The site on this target, a TGS domain-containing protein from Desulfuromonadia, posed an awkward chemical problem. Its loops and short stretches of helix and strand mixed greasy side chains with charges of both signs, so an antibody Fv had to cover the nonpolar patches without burying a charge or backbone group that had no partner. All structures and effects described here were model-based predictions, with no experimental testing.

Target sequence: MQVRVKLVGVFKIDRFRQEMCDYPEGITVMEVARQLGLSEKILGIALINGVHSGFDSILQDGDDLTLMPILEGG

Starting Fv: VH: EVQLQESGAELVRPGTSVKMSCKAAGYTLTELLLGWVKQRPGHGLEWIGDIIPEIGVTNYNEKFKGKATLTADTSSSTAYMQLSSLTSEDSALYYCARLVYTASGRITYWGQGTLVTVSA VL: DIVMTQSPASLSASVGETVTITCRASENIRTALTWYQQKQGKSPQLLVYNANKLFEGVPSRFSGSGSGTQFSLKINSLQPEDFGSYYCQHYYKFPGTFGTGTKLEIK

Backbone model:
Amino acid sequence: MQVRVKLVGVFKIDRFRQEMCDYPEGITVMEVARQLGLSEKILGIALINGVHSGFDSILQDGDDLTLMPILEGG
Amino acid sequence: EVQLQESGAELVRPGTSVKMSCKAAGYTLTELLLGWVKQRPGHGLEWIGDIIPEIGVTNYNEKFKGKATLTADTSSSTAYMQLSSLTSEDSALYYCARLVYTASGRITYWGQGTLVTVSA
Amino acid sequence: DIVMTQSPASLSASVGETVTITCRASENIRTALTWYQQKQGKSPQLLVYNANKLFEGVPSRFSGSGSGTQFSLKINSLQPEDFGSYYCQHYYKFPGTFGTGTKLEIK
Repeated sequence: MQVRVKLVGVFKIDRFRQEMCDYPEGITVMEVARQLGLSEKILGIALINGVHSGFDSILQDGDDLTLMPILEGG
Repeated sequence: EVQLQESGAELVRPGTSVKMSCKAAGYTLTELLLGWVKQRPGHGLEWIGDIIPEIGVTNYNEKFKGKATLTADTSSSTAYMQLSSLTSEDSALYYCARLVYTASGRITYWGQGTLVTVSA
Repeated sequence: DIVMTQSPASLSASVGETVTITCRASENIRTALTWYQQKQGKSPQLLVYNANKLFEGVPSRFSGSGSGTQFSLKINSLQPEDFGSYYCQHYYKFPGTFGTGTKLEIK
């Protein structure tokens, strides 16, 4: 299934700003973050289709996912 | 393509510390995501950890917590790994690597390695 | 941690032969698998990422396949420069562990 992934701030480092990514059905926000090498330590906010969502939320085909870091700690 | 230049070979005594470096030619560290790997004959390759130099955030393999410390100095474009309380088990070749996470997978670029020899 | 098991541990082959190296993961890693080549005295070099994607500049005689827990690297028509060690590594979750390695020697 296809998810549009947008990365904010330091998450773009050696990654991308926004890409269409292909994931298995039933994948969670946290699993997507792991596959992009993003640790729980710095994972701050997830938006699914503009709506603030938990990291255990399951993604659907055609979703827009935005991942933002914790702004403190740098 | 970024080239990673690692510091030269080290011959050190048990119980001391060593600090090795990884310099990114042509880039600032604020643009990079770096990992570190240990290689010993008979033990293969082991992932030590990684760092985001821009904000200093690190991840450590549990096997290396308390052994390895990852830091970066963005003003000199240099990342560091310090190994503490050295034993013969720490004698190894240590690599730094650049990690690039693309939409289709992770790409890895390797430095040339730093040889550490711990001798009594 | 996910355990990566490679086979064979060593392999002798002649120039022109086709060889296959396998890598097994202790749990499902989807396609989050990388293959490296390491020639003696050199750092590892990326061959294949995401199980089957050939890195830029790698000859097409190399190919990767598999998903889940079973993966293979195939080298068609071996060339003299292909002898060395081969490692798999997953990047499915932290820490990304390596396979035990396969040494490919000239017969």

Numbering is sequential along each chain, and binder residues are marked VH or VL. At the start, VH CDR-H1 and CDR-H3 converged on target D14, CDR-H2 lay against target V10, I13 and I42, and VL R30 rested on target P24. Each mutant was made from, and compared with, the best design so far.

## VH T58Y

VH T58, in CDR-H2, formed a backbone hydrogen bond with target K41. Replacing it with tyrosine was predicted to be very damaging, and the complex could no longer be modelled reliably. Tyrosine has the same backbone groups, so its bulk or the loss of threonine's branched shape may have displaced the segment.

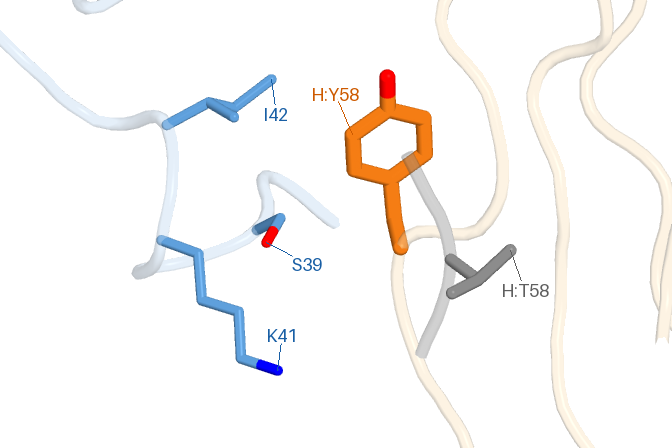
VH T58Y beside target S39, K41 and I42, with the old side chain in gray, the new one in orange and target residues in blue. Dashes in these pictures mark polar contacts in a single prediction; the text goes by what most predictions agree on, which may be fewer bonds.

## VH L32H

This mutation put histidine in place of a CDR-H1 leucine that only grazed target I13 and D14. The predicted effect was negative, and the binding mode became uncertain. Such light contact explained little, though the leucine may have supported its own loop in a way that a polar ring could not.

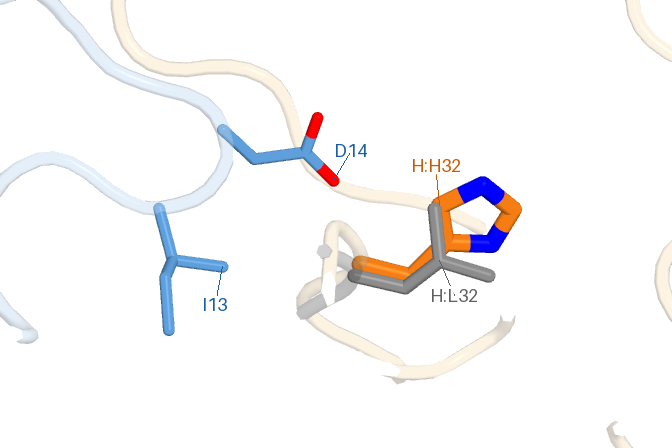
VH L32H with target I13 and D14.

## VH Y101D

In CDR-H3, VH Y101 made a backbone-to-backbone hydrogen bond with target D14 and lay against target R15, Q35, L36 and G37. With aspartate there, the modelled interface deteriorated sharply. No dependable placement emerged. A short, charged side chain probably could not replace the ring's broad surface, even with an arginine nearby.

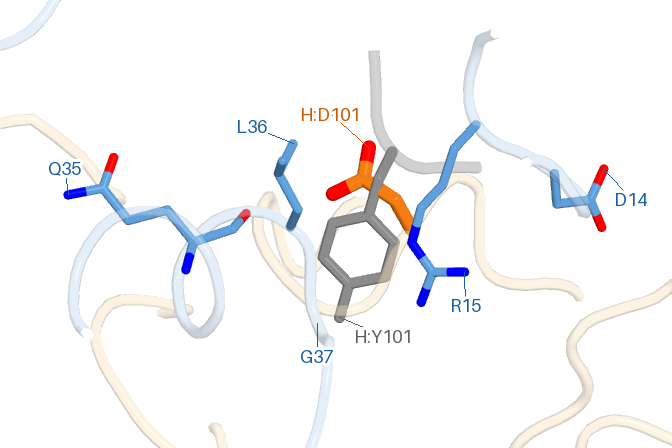
VH Y101D laid onto the earlier design's pose, with target D14, R15, Q35, L36 and G37.

## VH Y101N

The same tyrosine, spanning target R15 and Q35 to G37, was next changed to asparagine. This was expected to hurt badly, and the binding mode was again unresolved. Since the neutral amide fared poorly too, the missing aromatic surface was a likelier common cause than aspartate's charge.

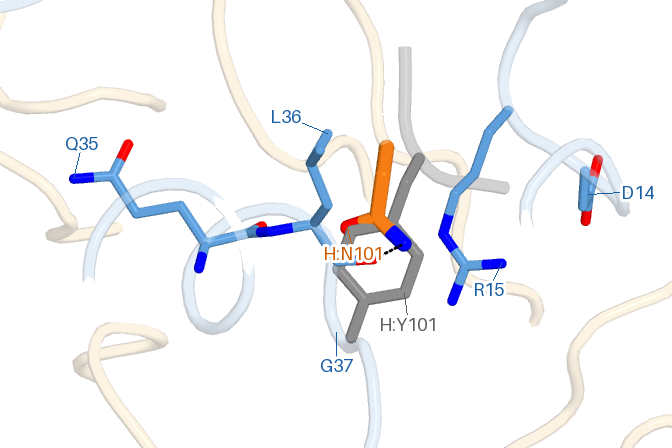
VH Y101N among target D14, R15, Q35, L36 and G37.

## VH T102R

The neighbouring VH T102 brushed target F16 and L36. Arginine in its place had a strongly negative predicted effect, leaving no trustworthy model of the complex. A long, charged side chain may have been hard to accommodate beside these hydrophobic residues.

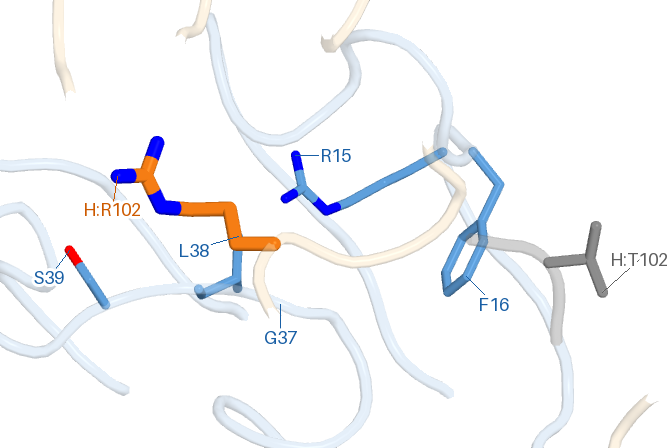
VH T102R laid onto the earlier design's pose, near target R15, F16, G37, L38 and S39.

## VH I52T

VH I52, in CDR-H2, made marginal contact with target I13 and I42 and was exchanged for threonine. The modelled interface improved greatly, and this became the best design so far.

The threonine itself only skimmed target I13, but VL Y92 gained contact with target E31. Threonine keeps isoleucine's branching while being smaller and more polar, so it may have let the whole Fv settle more favorably. Its own contacts did not account for the gain.

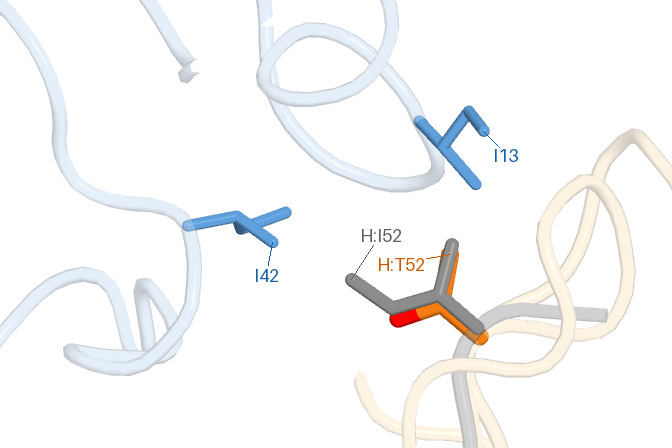
VH I52T with target I13 and I42.

## VH R98K

In CDR-H3, VH R98 both pressed against target D14 and formed a salt bridge with it. Swapping in lysine was predicted to be highly damaging. The salt bridge survived, but the close packing did not. Charge alone was apparently insufficient: arginine's flat guanidinium group offers more surface and more hydrogen-bond donors than lysine's amine.

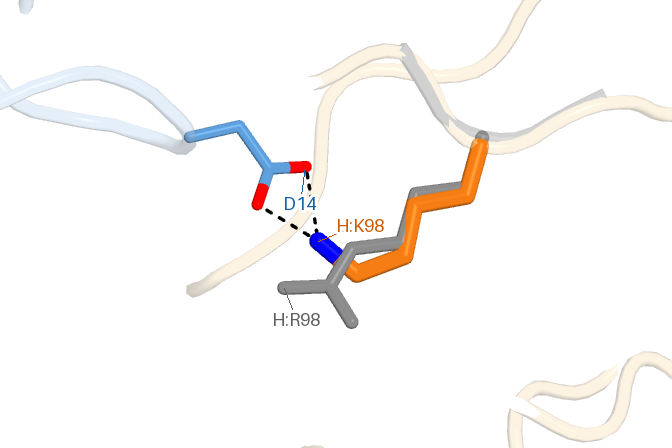
VH R98K with target D14.

## VH T52Y

Here the newly installed VH T52, in faint contact with target I13, became tyrosine. The predicted effect was strongly negative, so threonine stayed.

The tyrosine hydrogen-bonded to target R15 and the backbone of target G37, and leaned on target R15 and I42. Meanwhile VL K93 lost its contact with target R34. The ring may have won local contacts by shifting the rest of the Fv, consistent with the smallest residue tried here doing best.

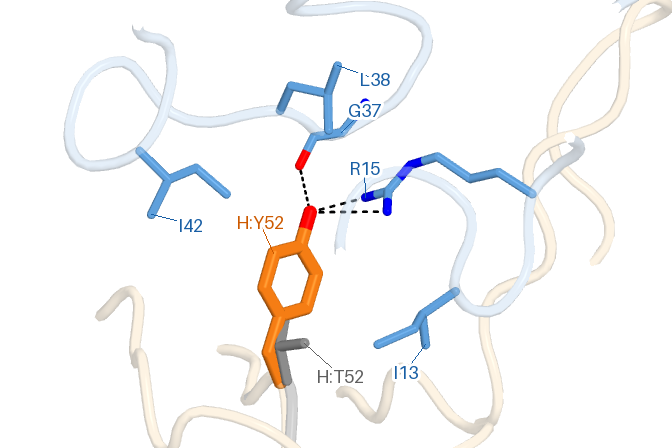
VH T52Y among target I13, R15, G37, L38 and I42.

## VL G96P

VL G96, in CDR-L3, had no persistent contact with the target. Proline here was predicted to be advantageous, and it was carried forward with VH I52T in the best design so far.

The proline also stayed clear of the target, but VH L33 now nestled against target I13. The benefit was presumably indirect. Proline restricts a backbone that glycine leaves flexible, which could have steadied CDR-L3 and the neighbouring VH loops.

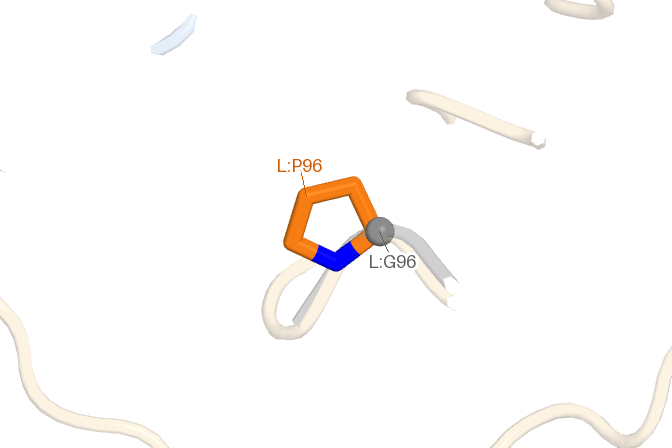
VL G96P, with no target residue close enough to be drawn.

## VL Y91D

This CDR-L3 tyrosine only lightly met target R34 and Q35. Changing it to aspartate was expected to hurt considerably.

The aspartate made no lasting target contact. VH Y101 and VL A32 both came away from target Q35, and VH V57 from target I42. Losses across both chains suggested that the ring had been bracing the binding surface.

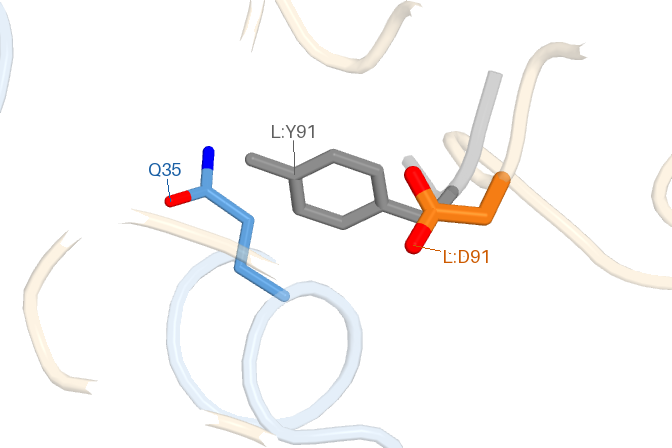
VL Y91D near target Q35.

## VL Y92L

VL Y92 hydrogen-bonded to target E31 and lay against both E31 and Q35 on the target's helix. With leucine substituted, the modelled interface deteriorated.

Leucine still reached target Q35 but no longer engaged target E31, and VL A32 lost its contact with target Q35. Tyrosine probably suited this polar helix face because it combined a packing surface with a hydroxyl for the carboxylate.

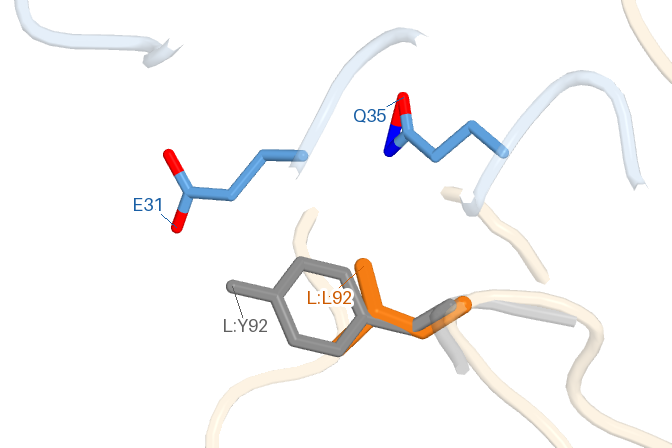
VL Y92L with target E31 and Q35.

## VH L33I

In CDR-H1, VH L33 sat against target I13 and D14 and made a backbone hydrogen bond with the latter. Isoleucine was predicted to be tolerated, with no clear difference, and leucine was kept.

All those interactions persisted, and VH T52 drew closer to target I13. Either branched isomer seemed able to fill the space.

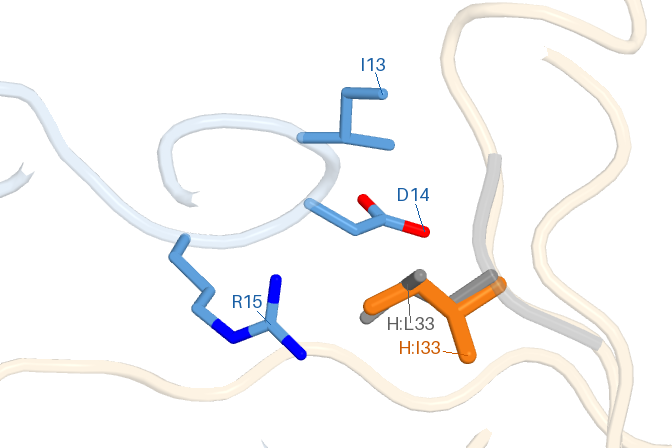
VH L33I beside target I13, D14 and R15.

## VH L33P

Proline was then tried in place of the same leucine, which covered target I13 and bonded through the backbone to target D14. The predicted effect was severely negative, and the Fv could not be placed with any certainty. Proline lacks a backbone NH and constrains loop shape, either of which could have disrupted that hydrogen bond.

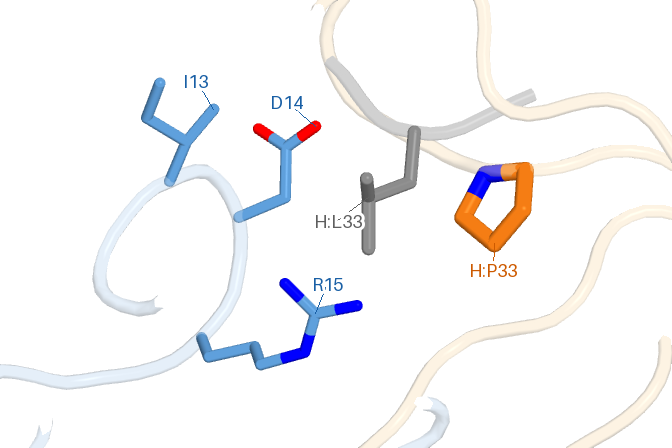
VH L33P beside target I13, D14 and R15.

## VH L99G

VH L99, in CDR-H3, had only glancing contact with target D14. Reducing it to glycine was predicted to be very damaging, and no reliable binding mode remained. Direct contact explained little. Losing the side chain and freeing the backbone may have loosened the segment carrying VH R98, V100 and Y101.

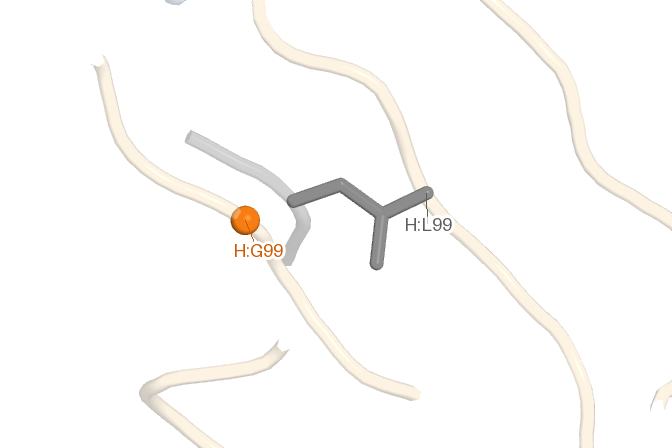
VH L99G laid onto the earlier design's pose, with no target residue close enough to be drawn.

## VH A103V

The methyl group of VH A103, in CDR-H3, rested on E19 in a target strand. Enlarging it to valine made the modelled interface deteriorate markedly.

Valine reached target F16 and C21 as well as E19, while VH I55 lost contact with target L71. As with VH T52Y, the extra bulk may have pushed the Fv out of its preferred position.

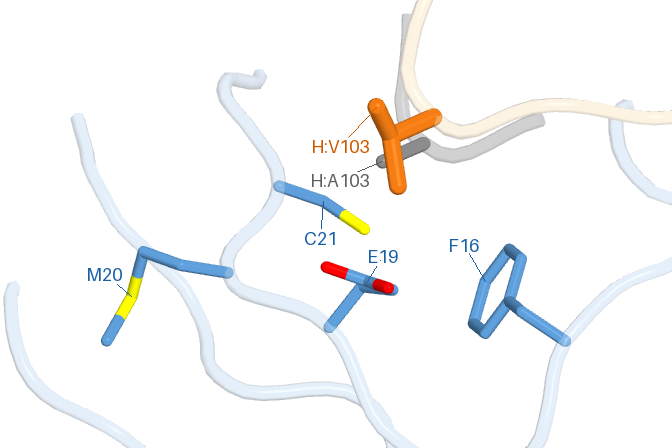
VH A103V against target F16, E19, M20 and C21.

## VL R30K

In CDR-L1, VL R30 lay against target P24 and by now formed a salt bridge with target E31. Lysine at this position was expected to hurt. Both interactions remained, so the contacts did not explain the decline, although arginine may have offered better hydrogen-bond geometry.

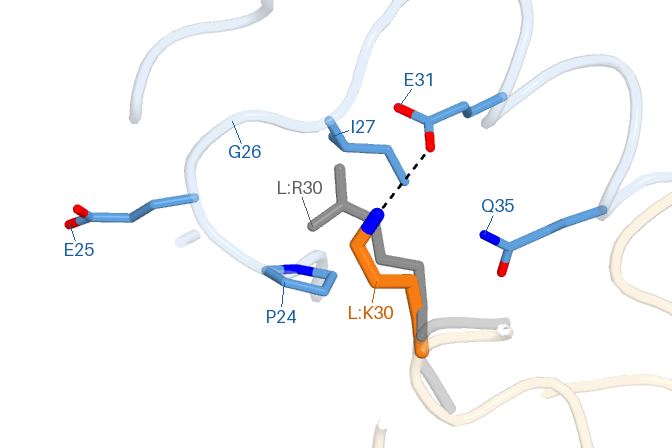
VL R30K near target P24, E25, I27, E31 and Q35.

## VH L33M

This mutant exchanged VH L33, with its contacts to target I13 and D14, for methionine. The predicted effect was negative.

The backbone hydrogen bond to target D14 held, but the side chain no longer fitted snugly against either residue. VH T52 gained contact with target I13, while VL K93 left target R34. A flexible, unbranched chain probably filled this spot less well than leucine or isoleucine.

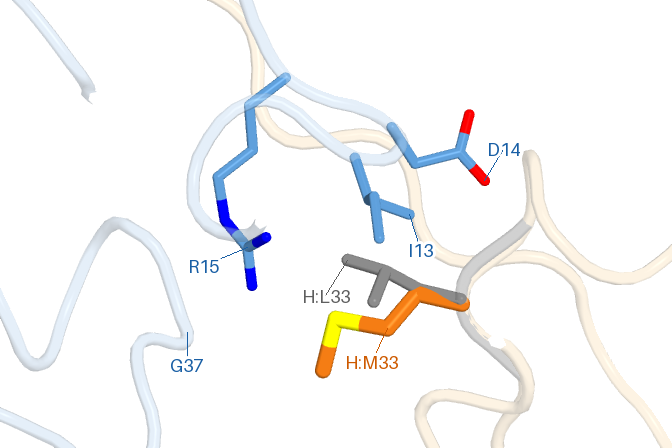
VH L33M near target I13, D14, R15 and G37.

## What the predictions favor

The best design overall carried VH I52T and VL G96P. Its interface was modelled with confidence and was predicted to be much better than the starting one.

Final Fv: VH: EVQLQESGAELVRPGTSVKMSCKAAGYTLTELLLGWVKQRPGHGLEWIGDITPEIGVTNYNEKFKGKATLTADTSSSTAYMQLSSLTSEDSALYYCARLVYTASGRITYWGQGTLVTVSA VL: DIVMTQSPASLSASVGETVTITCRASENIRTALTWYQQKQGKSPQLLVYNANKLFEGVPSRFSGSGSGTQFSLKINSLQPEDFGSYYCQHYYKFPPTFGTGTKLEIK

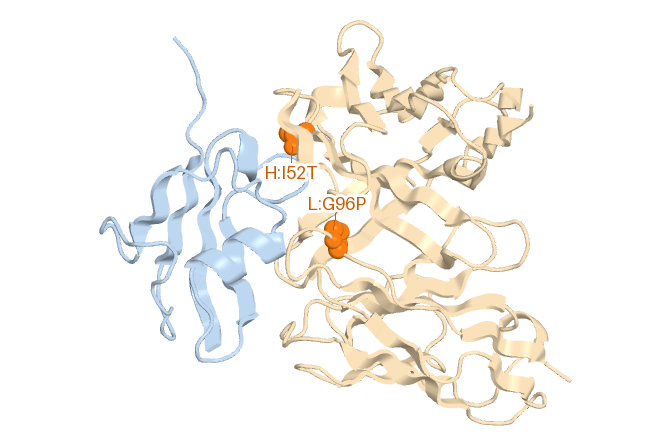
The whole final complex, with the target in pale blue, the Fv in pale orange and the side chains at VH 52 and VL 96 as orange spheres.

The predictions favor a binder built around target D14, with arginine at VH 98 for the salt bridge, VH V100 alongside, and backbone hydrogen bonds from VH 33 and VH 101. VH 33 needs a branched hydrophobe, leucine or isoleucine, against target I13. VH 101 favors tyrosine's broad ring across target R15 and Q35 to G37.

On the target's helix, the models favor VL Y92 and VL R30 pairing with E31, while VL A32 and VL K93 meet target Q35 and R34. On the CDR-H2 side, VH T58 is best left in place at target K41. The final model also had VH I55 on target V10 and L71, VH V57 on target I42 and VH N59 hydrogen-bonded to target S39, although those positions were never varied.

Small side chains are favored at VH 52, 102 and 103, and proline at VL 96. VH L32, VH L99 and VL Y91 are worth keeping despite their scant target contact, probably as structural support. The changes to avoid are lysine for either arginine, proline or methionine at VH 33, removal of the tyrosine rings at VH 101, VL 91 and VL 92, and added bulk that gains local contacts at the expense of the wider fit.